Designing a Minibinder for Phosphoribosylpyrophosphate Synthetase

The target was phosphoribosylpyrophosphate synthetase from Bacteroidota, possibly a single domain of it.

Target sequence: MNTLTSCVNKVTKDGYTDNFKVTKEGLYSSQKEKHFKPEEVQVINFYRFEGQSDPADNAIMYVIETAEGQKGILIDAYGPYADEKVNAFIKAVEDINKKVDKSDKKFTA

Starting binder: GPSSRLDSARFARLIRRARELLREAERTGDVTPIRRFLAEVRRHGSPELFELIVIFFMQQASDRIRRLLFQ

The predicted pose of the binder on its target:
């Protein structure tokens, strides 16, 4: 399991430095100055951070890449304190990935 | 080890608290509680922890609250 410092170092070293924001229009990229829809976004990885005593103490860092090559992170609470717009957007991205994976995919790394 | 676990657990707790403070600031327009919170994280947390908390507010705040905090 990675420490917080190692997670930050890894995502920075790998170029995930864009400043993302989720709005009602989608994922806004500061570098591109545009919104991306869920089908234009991949969650490459995520890291969960759990508190020791209160199950509501949960955070998540999403590692995200857009179809136009922007790479960044998105930080949120996880569970009951999560932002509803972020939850809905991430779920939409994940649902699209599941649909592609199940229907007729042929992937090479 | 134990210090890395404490930082991860602390980050999770701080993000929950940051969300609570942000929701309040969005309702009231008063960013003083967030400023006090950020000062405390800066004083007692690692640079990486502080950076992630700042990123959280940059990403999650409305334009109004972001301007009040970072202008």
């Amino acid at each position: 399991m990675n420490t917080l410092t190692s997670c930050v170092n890894k995502v920075t070293k790998d170029g995930y430095t864009d400043n993302f924001k989720v709005t009602k229009e989608g994922l806004y990229s500061s570098q591109k100055e545009k919104h991306f829809k869920p089908e234009e976004v991949q969650v490459i990885n995520f890291y969960r951070f759990e508190g020791q005593s209160d199950p509501a103490d949960n955070a998540i860092m999403y590692v995200i890449e857009t179809a136009e090559g922007q790479k960044g992170i998105l930080i949120d609470a996880y569970g009951p304190y999560a932002d509803e717009k972020v939850n809905a957007f991430i779920k939409a991205v994940e649902d699209i990935n599941k649909k592609v994976d199940k229907s007729d995919k042929k992937f090479t790394a | 080890g134990p210090s890395s676990r404490l930082d991860s657990a602390r980050f999770a707790r701080l993000i929950r608290r940051a969300r609570e403070l942000l929701r309040e600031a969005e309702r009231t327009g008063d960013v003083t509680p967030i400023r006090r919170f950020l000062a405390e994280v800066r004083r007692h947390g690692s640079p990486e922890l502080f950076e992630l908390i700042v990123i959280f507010f940059m990403q999650q705040a409305s334009d109004r609250i972001r301007r009040l905090l970072f202008q």

All structures and outcomes here were computed, and none was measured in an assay.

In step 1, the binder variant Ser8→Asn had lower predicted affinity than the starting design, which remained the baseline. Ser8, in helix 1, had only grazed target Phe49 and Glu50. The variant could not be placed reliably, leaving the loss unexplained.

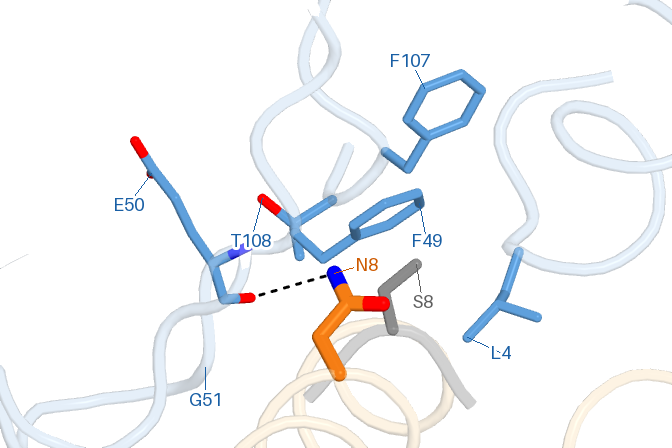
Ser8→Asn near target Phe49 and Glu50, with the old side chain gray, the new one orange and target residues blue. In every panel, a dashed line is a polar contact in that particular model; the text counts only contacts that most of the models share.

When step 2 paired Ala18→Ser with Leu52→Gly, the predicted hold loosened greatly, and no dependable pose emerged. Ala18 had no consistent contact, whereas Leu52, in helix 3, nestled against target Leu4, Val8, Met61 and Ile75. Uncovering that hydrophobic patch was the likelier cause, although the mutations were not separated.

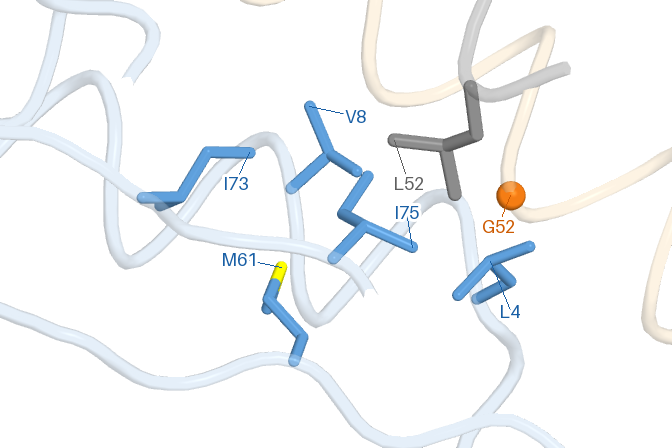
Leu52→Gly beside target Leu4, Val8, Met61 and Ile75.

Put simply, Gln59→Asn in step 3 made the modelled binder stick more tightly, and it became the baseline. The shorter amide, in helix 3, kept its hydrogen bonds to the backbone of target Ile73 and Ile75 and added one to that of Phe20. Binder Ala61 gained a backbone hydrogen bond to target Lys21, suggesting a closer fit, although binder Arg19 lost its salt bridge to target Asp83.

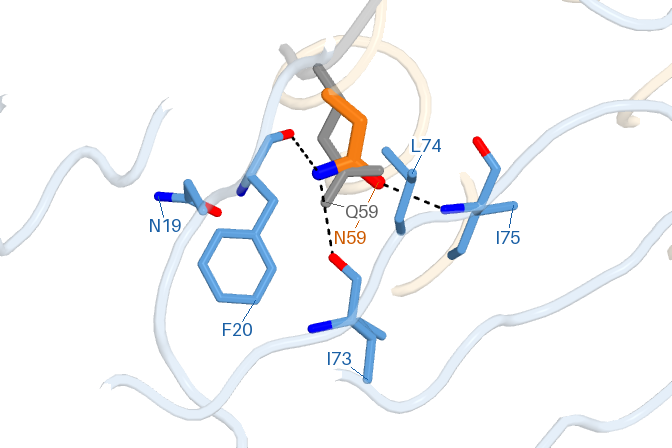
Gln59→Asn beside target Phe20, Ile73 and Ile75.

With Arg19→Leu in step 4, the predicted hold loosened sharply. Leucine, in helix 1, still touched target Tyr81 but could form neither arginine's hydrogen bond to that residue's backbone nor its salt bridge to target Asp76. Binder Arg13 and Glu20 also lost contacts. The position appeared to need a polar group.

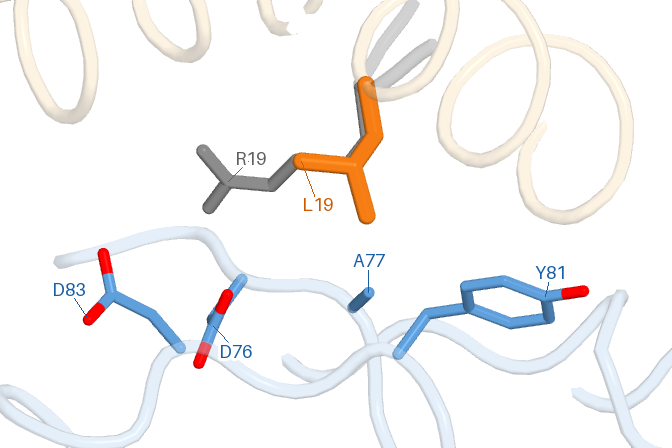
Arg19→Leu beside target Asp76 and Tyr81.

The Glu20→Ile variant of step 5 had predicted affinity similar to the baseline and was not kept. Isoleucine gave up a hydrogen bond to target Tyr81 but still rested against it, so that bond seemed dispensable.

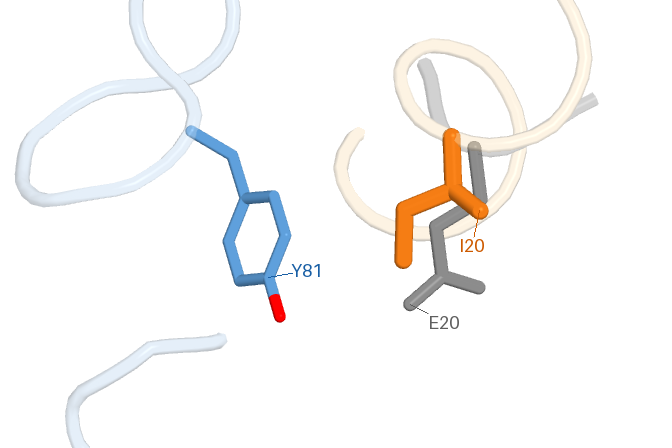
Glu20→Ile beside target Tyr81.

Once Arg19→Ile was present in step 6, the hold was predicted to loosen greatly. Isoleucine touched target Ala77 but lost the polar links to target Asp76 and Tyr81. Amid other shifts along helix 1, binder Arg16 gained a hydrogen bond to target Tyr81, apparently too little to compensate.

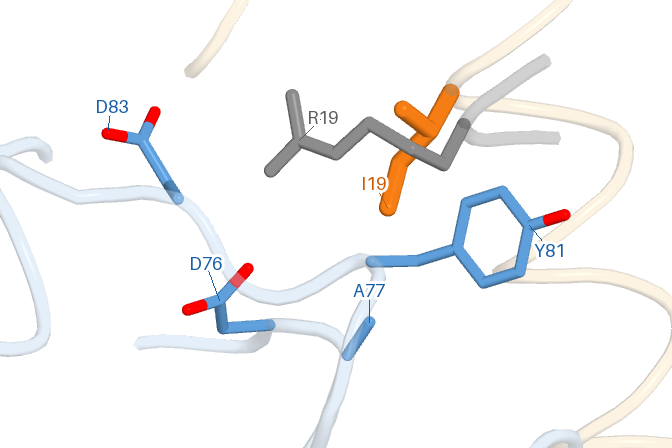
Arg19→Ile beside target Asp76, Ala77 and Tyr81.

In step 7, Glu48→Asp and Phe56→Trp made the modelled binder stick far less tightly. In helix 3, Glu48 had lain against target Thr5 and Val8, and Phe56 against target Ile75 and Asp76. Either shorter reach or a bulkier ring could have spoiled the fit, but there was no trustworthy pose to examine.

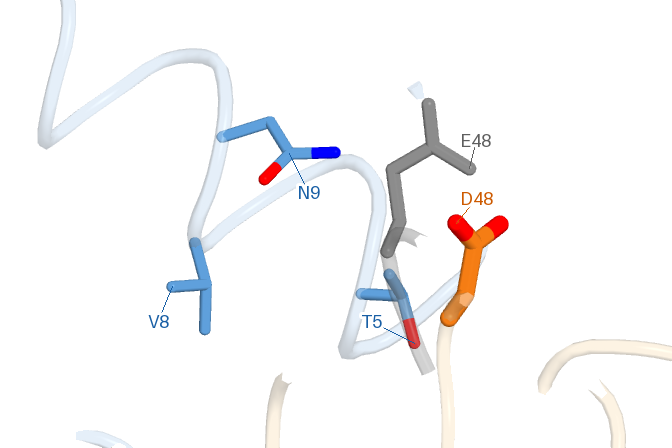
Glu48→Asp beside target Thr5 and Val8.

With Arg19→Gln and Gln60→His in step 8, the predicted hold tightened, and both joined Asn59 in the baseline. Gln19 lost the salt bridge to target Asp76 but, unlike leucine or isoleucine, preserved the hydrogen bond to the backbone of target Tyr81. His60, in helix 3, kept a hydrogen bond to the backbone of target Ile75 and added packing against target Asp76 and Asp83. Neither mutation could be credited alone, but a charge at position 19 seemed unnecessary in this pairing.

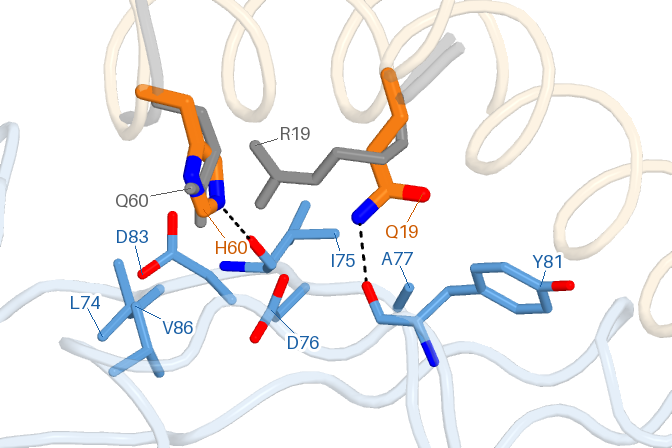
Arg19→Gln and Gln60→His among target Ile75, Asp76, Tyr81 and Asp83.

The step 9 variant, Leu49→Val with Phe56→Gln, had far lower predicted affinity and no reliable placement. Leu49 had covered target Leu4, and Phe56 target Ile75. Shrinking one side chain and making the other polar plausibly eroded the hydrophobic face of helix 3.

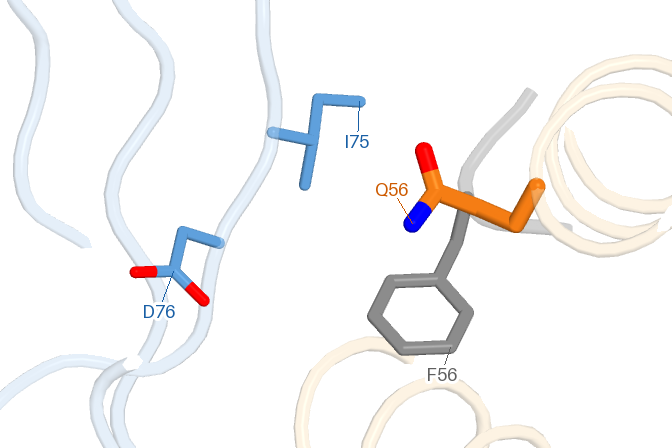
Phe56→Gln beside target Ile75 and Asp76.

When Arg5→Lys and Glu48→Trp were present in step 10, the predicted hold loosened greatly. Position 5 made no lasting contact in either form. Trp48 touched target Leu4 and Val8 and hydrogen-bonded to target Thr5, while binder His60 gained a hydrogen bond to target Asp83. However, binder Leu49 lost target Leu4, so the large indole may have displaced a useful neighbour.

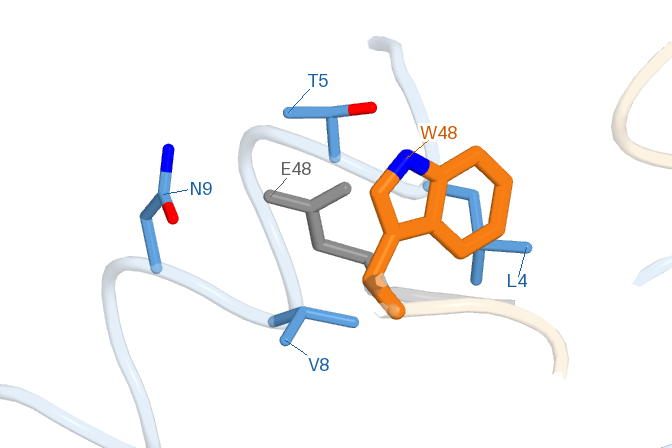
Glu48→Trp beside target Leu4, Thr5 and Val8.

In step 11, His60→Phe made the modelled binder stick far less tightly, with no convincing pose. Phenylalanine retained a ring but lacked histidine's nitrogens, suggesting that the hydrogen bond to the backbone of target Ile75, or polarity beside target Asp76 and Asp83, mattered.

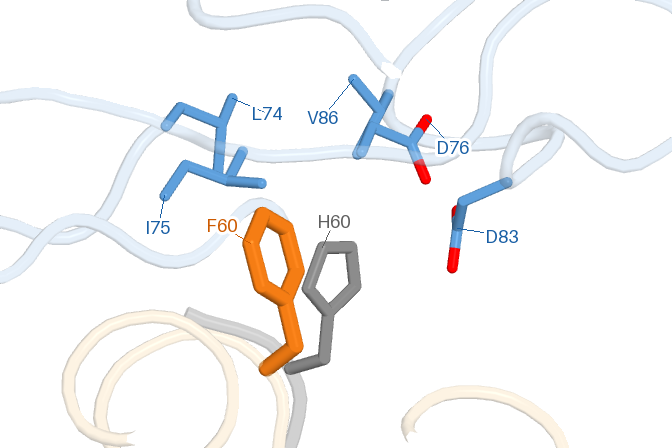
His60→Phe laid onto the earlier pose, beside target Ile75, Asp76 and Asp83.

With Ser8→Asn in step 12, now on a different baseline, the predicted hold was essentially unchanged, and serine stayed. Both residues lay against target Phe49, while contacts elsewhere shifted in both directions. The contrast with step 1 suggested that the effect depended on the surrounding sequence.

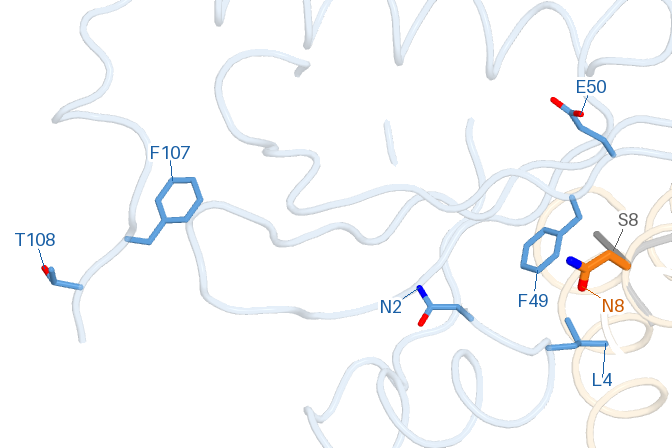
Ser8→Asn near target Leu4, Phe49 and Glu50.

The step 13 variant, Leu52→Gly with Asn59→Gln, had far lower predicted affinity. Gln59 retained the hydrogen bonds to the target backbone, but Gly52 merely brushed target Ile75 and abandoned the rest of the hydrophobic patch. The missing leucine probably dominated, although reversing step 3 may have contributed.

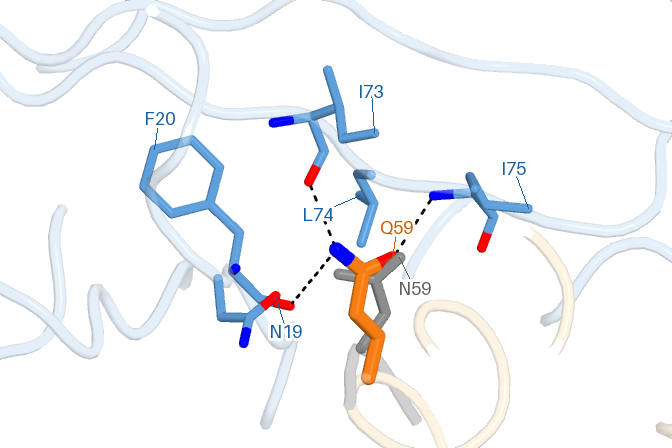
Asn59→Gln beside target Phe20, Ile73 and Ile75.

Given Glu51→Gln in step 14, the hold was predicted to stay about the same, and the baseline stood. Both side chains only skimmed target Val8 and Thr12 from helix 3, so the charge appeared to matter little.

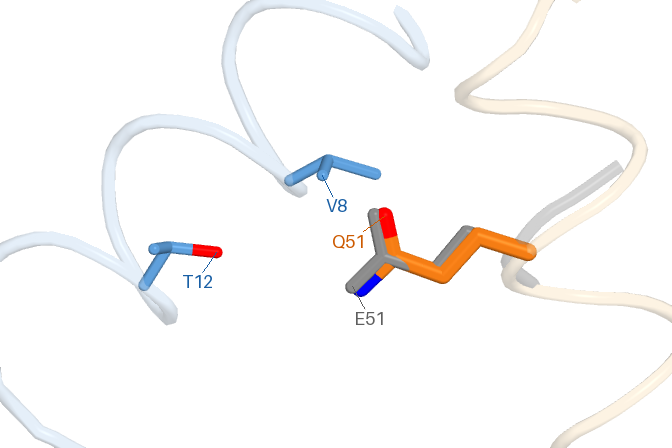
Glu51→Gln near target Val8 and Thr12.

In step 15, Ser4→Asn and Phe56→Trp made the modelled binder stick less tightly. Position 4 still met target Thr3, and position 56 target Ile75, but binder Ile15 lost its contact with that isoleucine. Tryptophan had now featured in two losses, hinting at crowding, though neither isolated it.

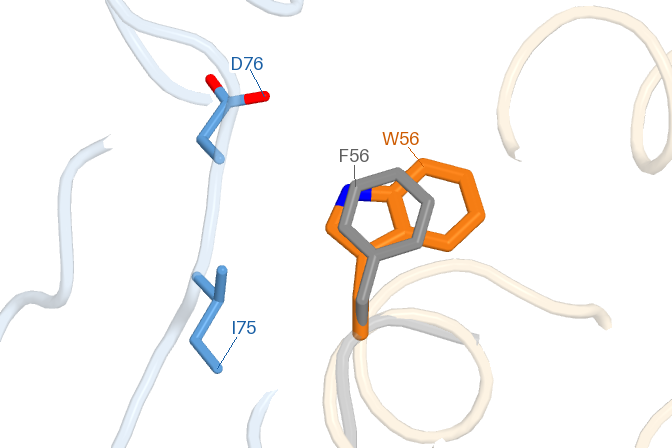
Phe56→Trp beside target Ile75 and Asp76.

With Glu51→Asp in step 16, the predicted hold was about the same, and the mutation was not carried forward. The shorter acid lost even the glancing contact with target Val8 and Thr12, consistent with a peripheral position.

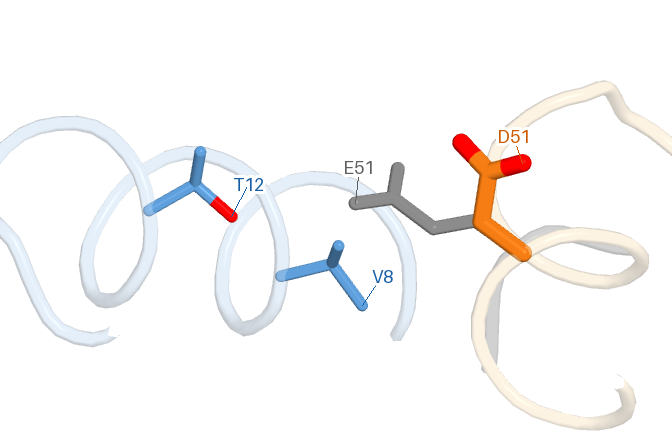
Glu51→Asp near target Val8 and Thr12.

The step 17 variant, Arg5→Lys with Arg16→Phe, had far lower predicted affinity and could not be positioned with confidence. Arg5 had no regular partner, whereas Arg16 leaned on target Tyr81 and, in the starting design, had formed salt bridges with target Asp54 and Asp57. Phenylalanine may have suited that acidic neighbourhood poorly.

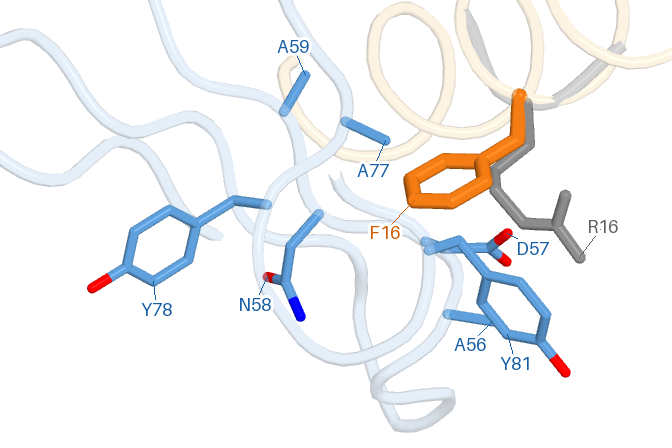
Arg16→Phe laid onto the earlier pose, near target Asp57 and Tyr81.

When step 18 introduced Ala12→Gly and Leu52→Lys, the predicted hold loosened greatly, leaving the pose uncertain. Ala12 had sat against target Asp57 and Asn58. Glycine could have destabilized helix 1, while lysine would have brought a charge into the target's hydrophobic patch.

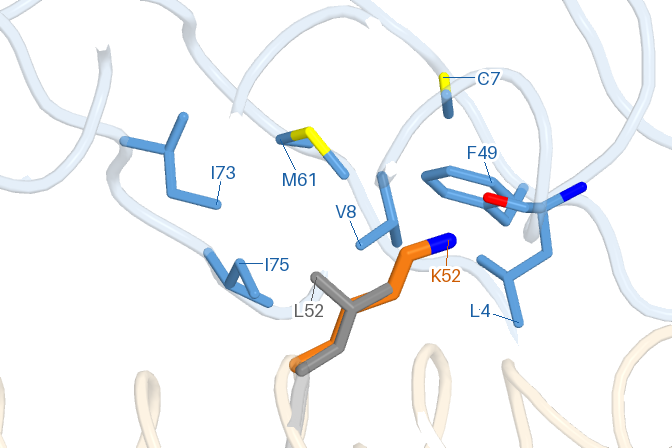
Leu52→Lys laid onto the earlier pose, among target Leu4, Val8, Met61 and Ile75.

Put simply, Leu52→Ile in step 19 made the modelled binder stick far less tightly. Isoleucine kept target Val8 and Ile75 but no longer reached target Leu4 or Met61, and binder Phe11 lost target Ile75. Because the two side chains differ only in branching, the patch appeared to select for shape as well as hydrophobicity.

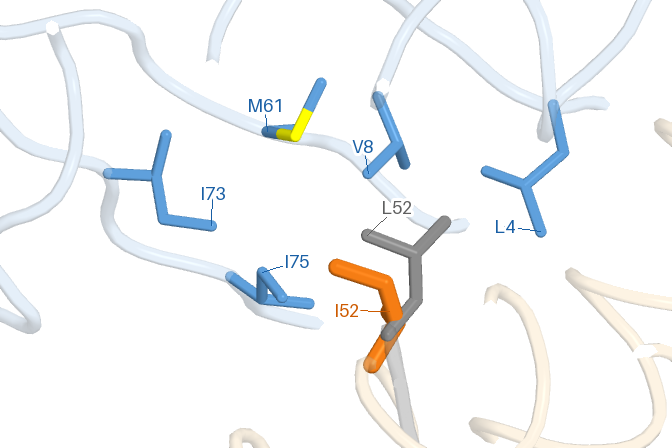
Leu52→Ile among target Leu4, Val8, Met61 and Ile75.

The best design was therefore that of step 8, carrying Arg19→Gln, Gln59→Asn and Gln60→His. Its interface was modelled with confidence, and its predicted binding was far better than at the start.

Final binder: GPSSRLDSARFARLIRRAQELLREAERTGDVTPIRRFLAEVRRHGSPELFELIVIFFMNHASDRIRRLLFQ

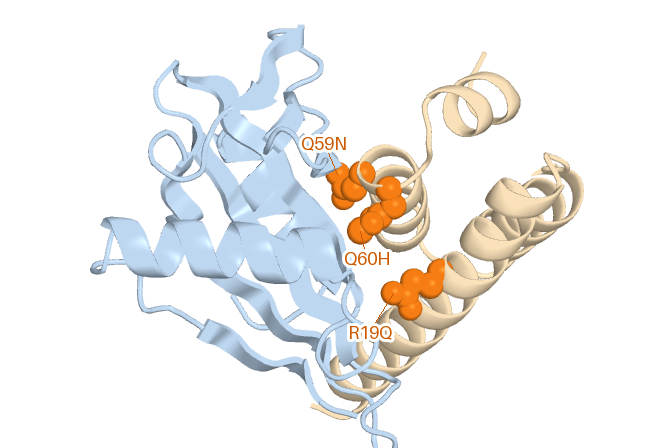
The final complex, with the target pale blue, the binder pale orange and the mutated side chains Gln19, Asn59 and His60 as orange spheres.

Overall, the predictions favored a closely fitted hydrophobic centre, with binder Leu52 against target Leu4, Val8, Met61 and Ile75. Binder Leu49 and Phe56 flanked it, as did Phe11 and Ile15, which were never varied. Around this centre they favored polar side chains able to hydrogen-bond to the target backbone: binder Asn59 to target Phe20, Ile73 and Ile75, binder His60 to target Ile75, and binder Gln19 to target Tyr81. Binder positions 20 and 51 tolerated the mutations tried.

The predictions argued against reshaping binder Leu52 or placing nonpolar side chains at positions 19 and 60. Less certainly, because the evidence came from paired mutations, they also disfavored phenylalanine at 16, tryptophan at 48 or 56, and a smaller or more polar face at 49 and 56.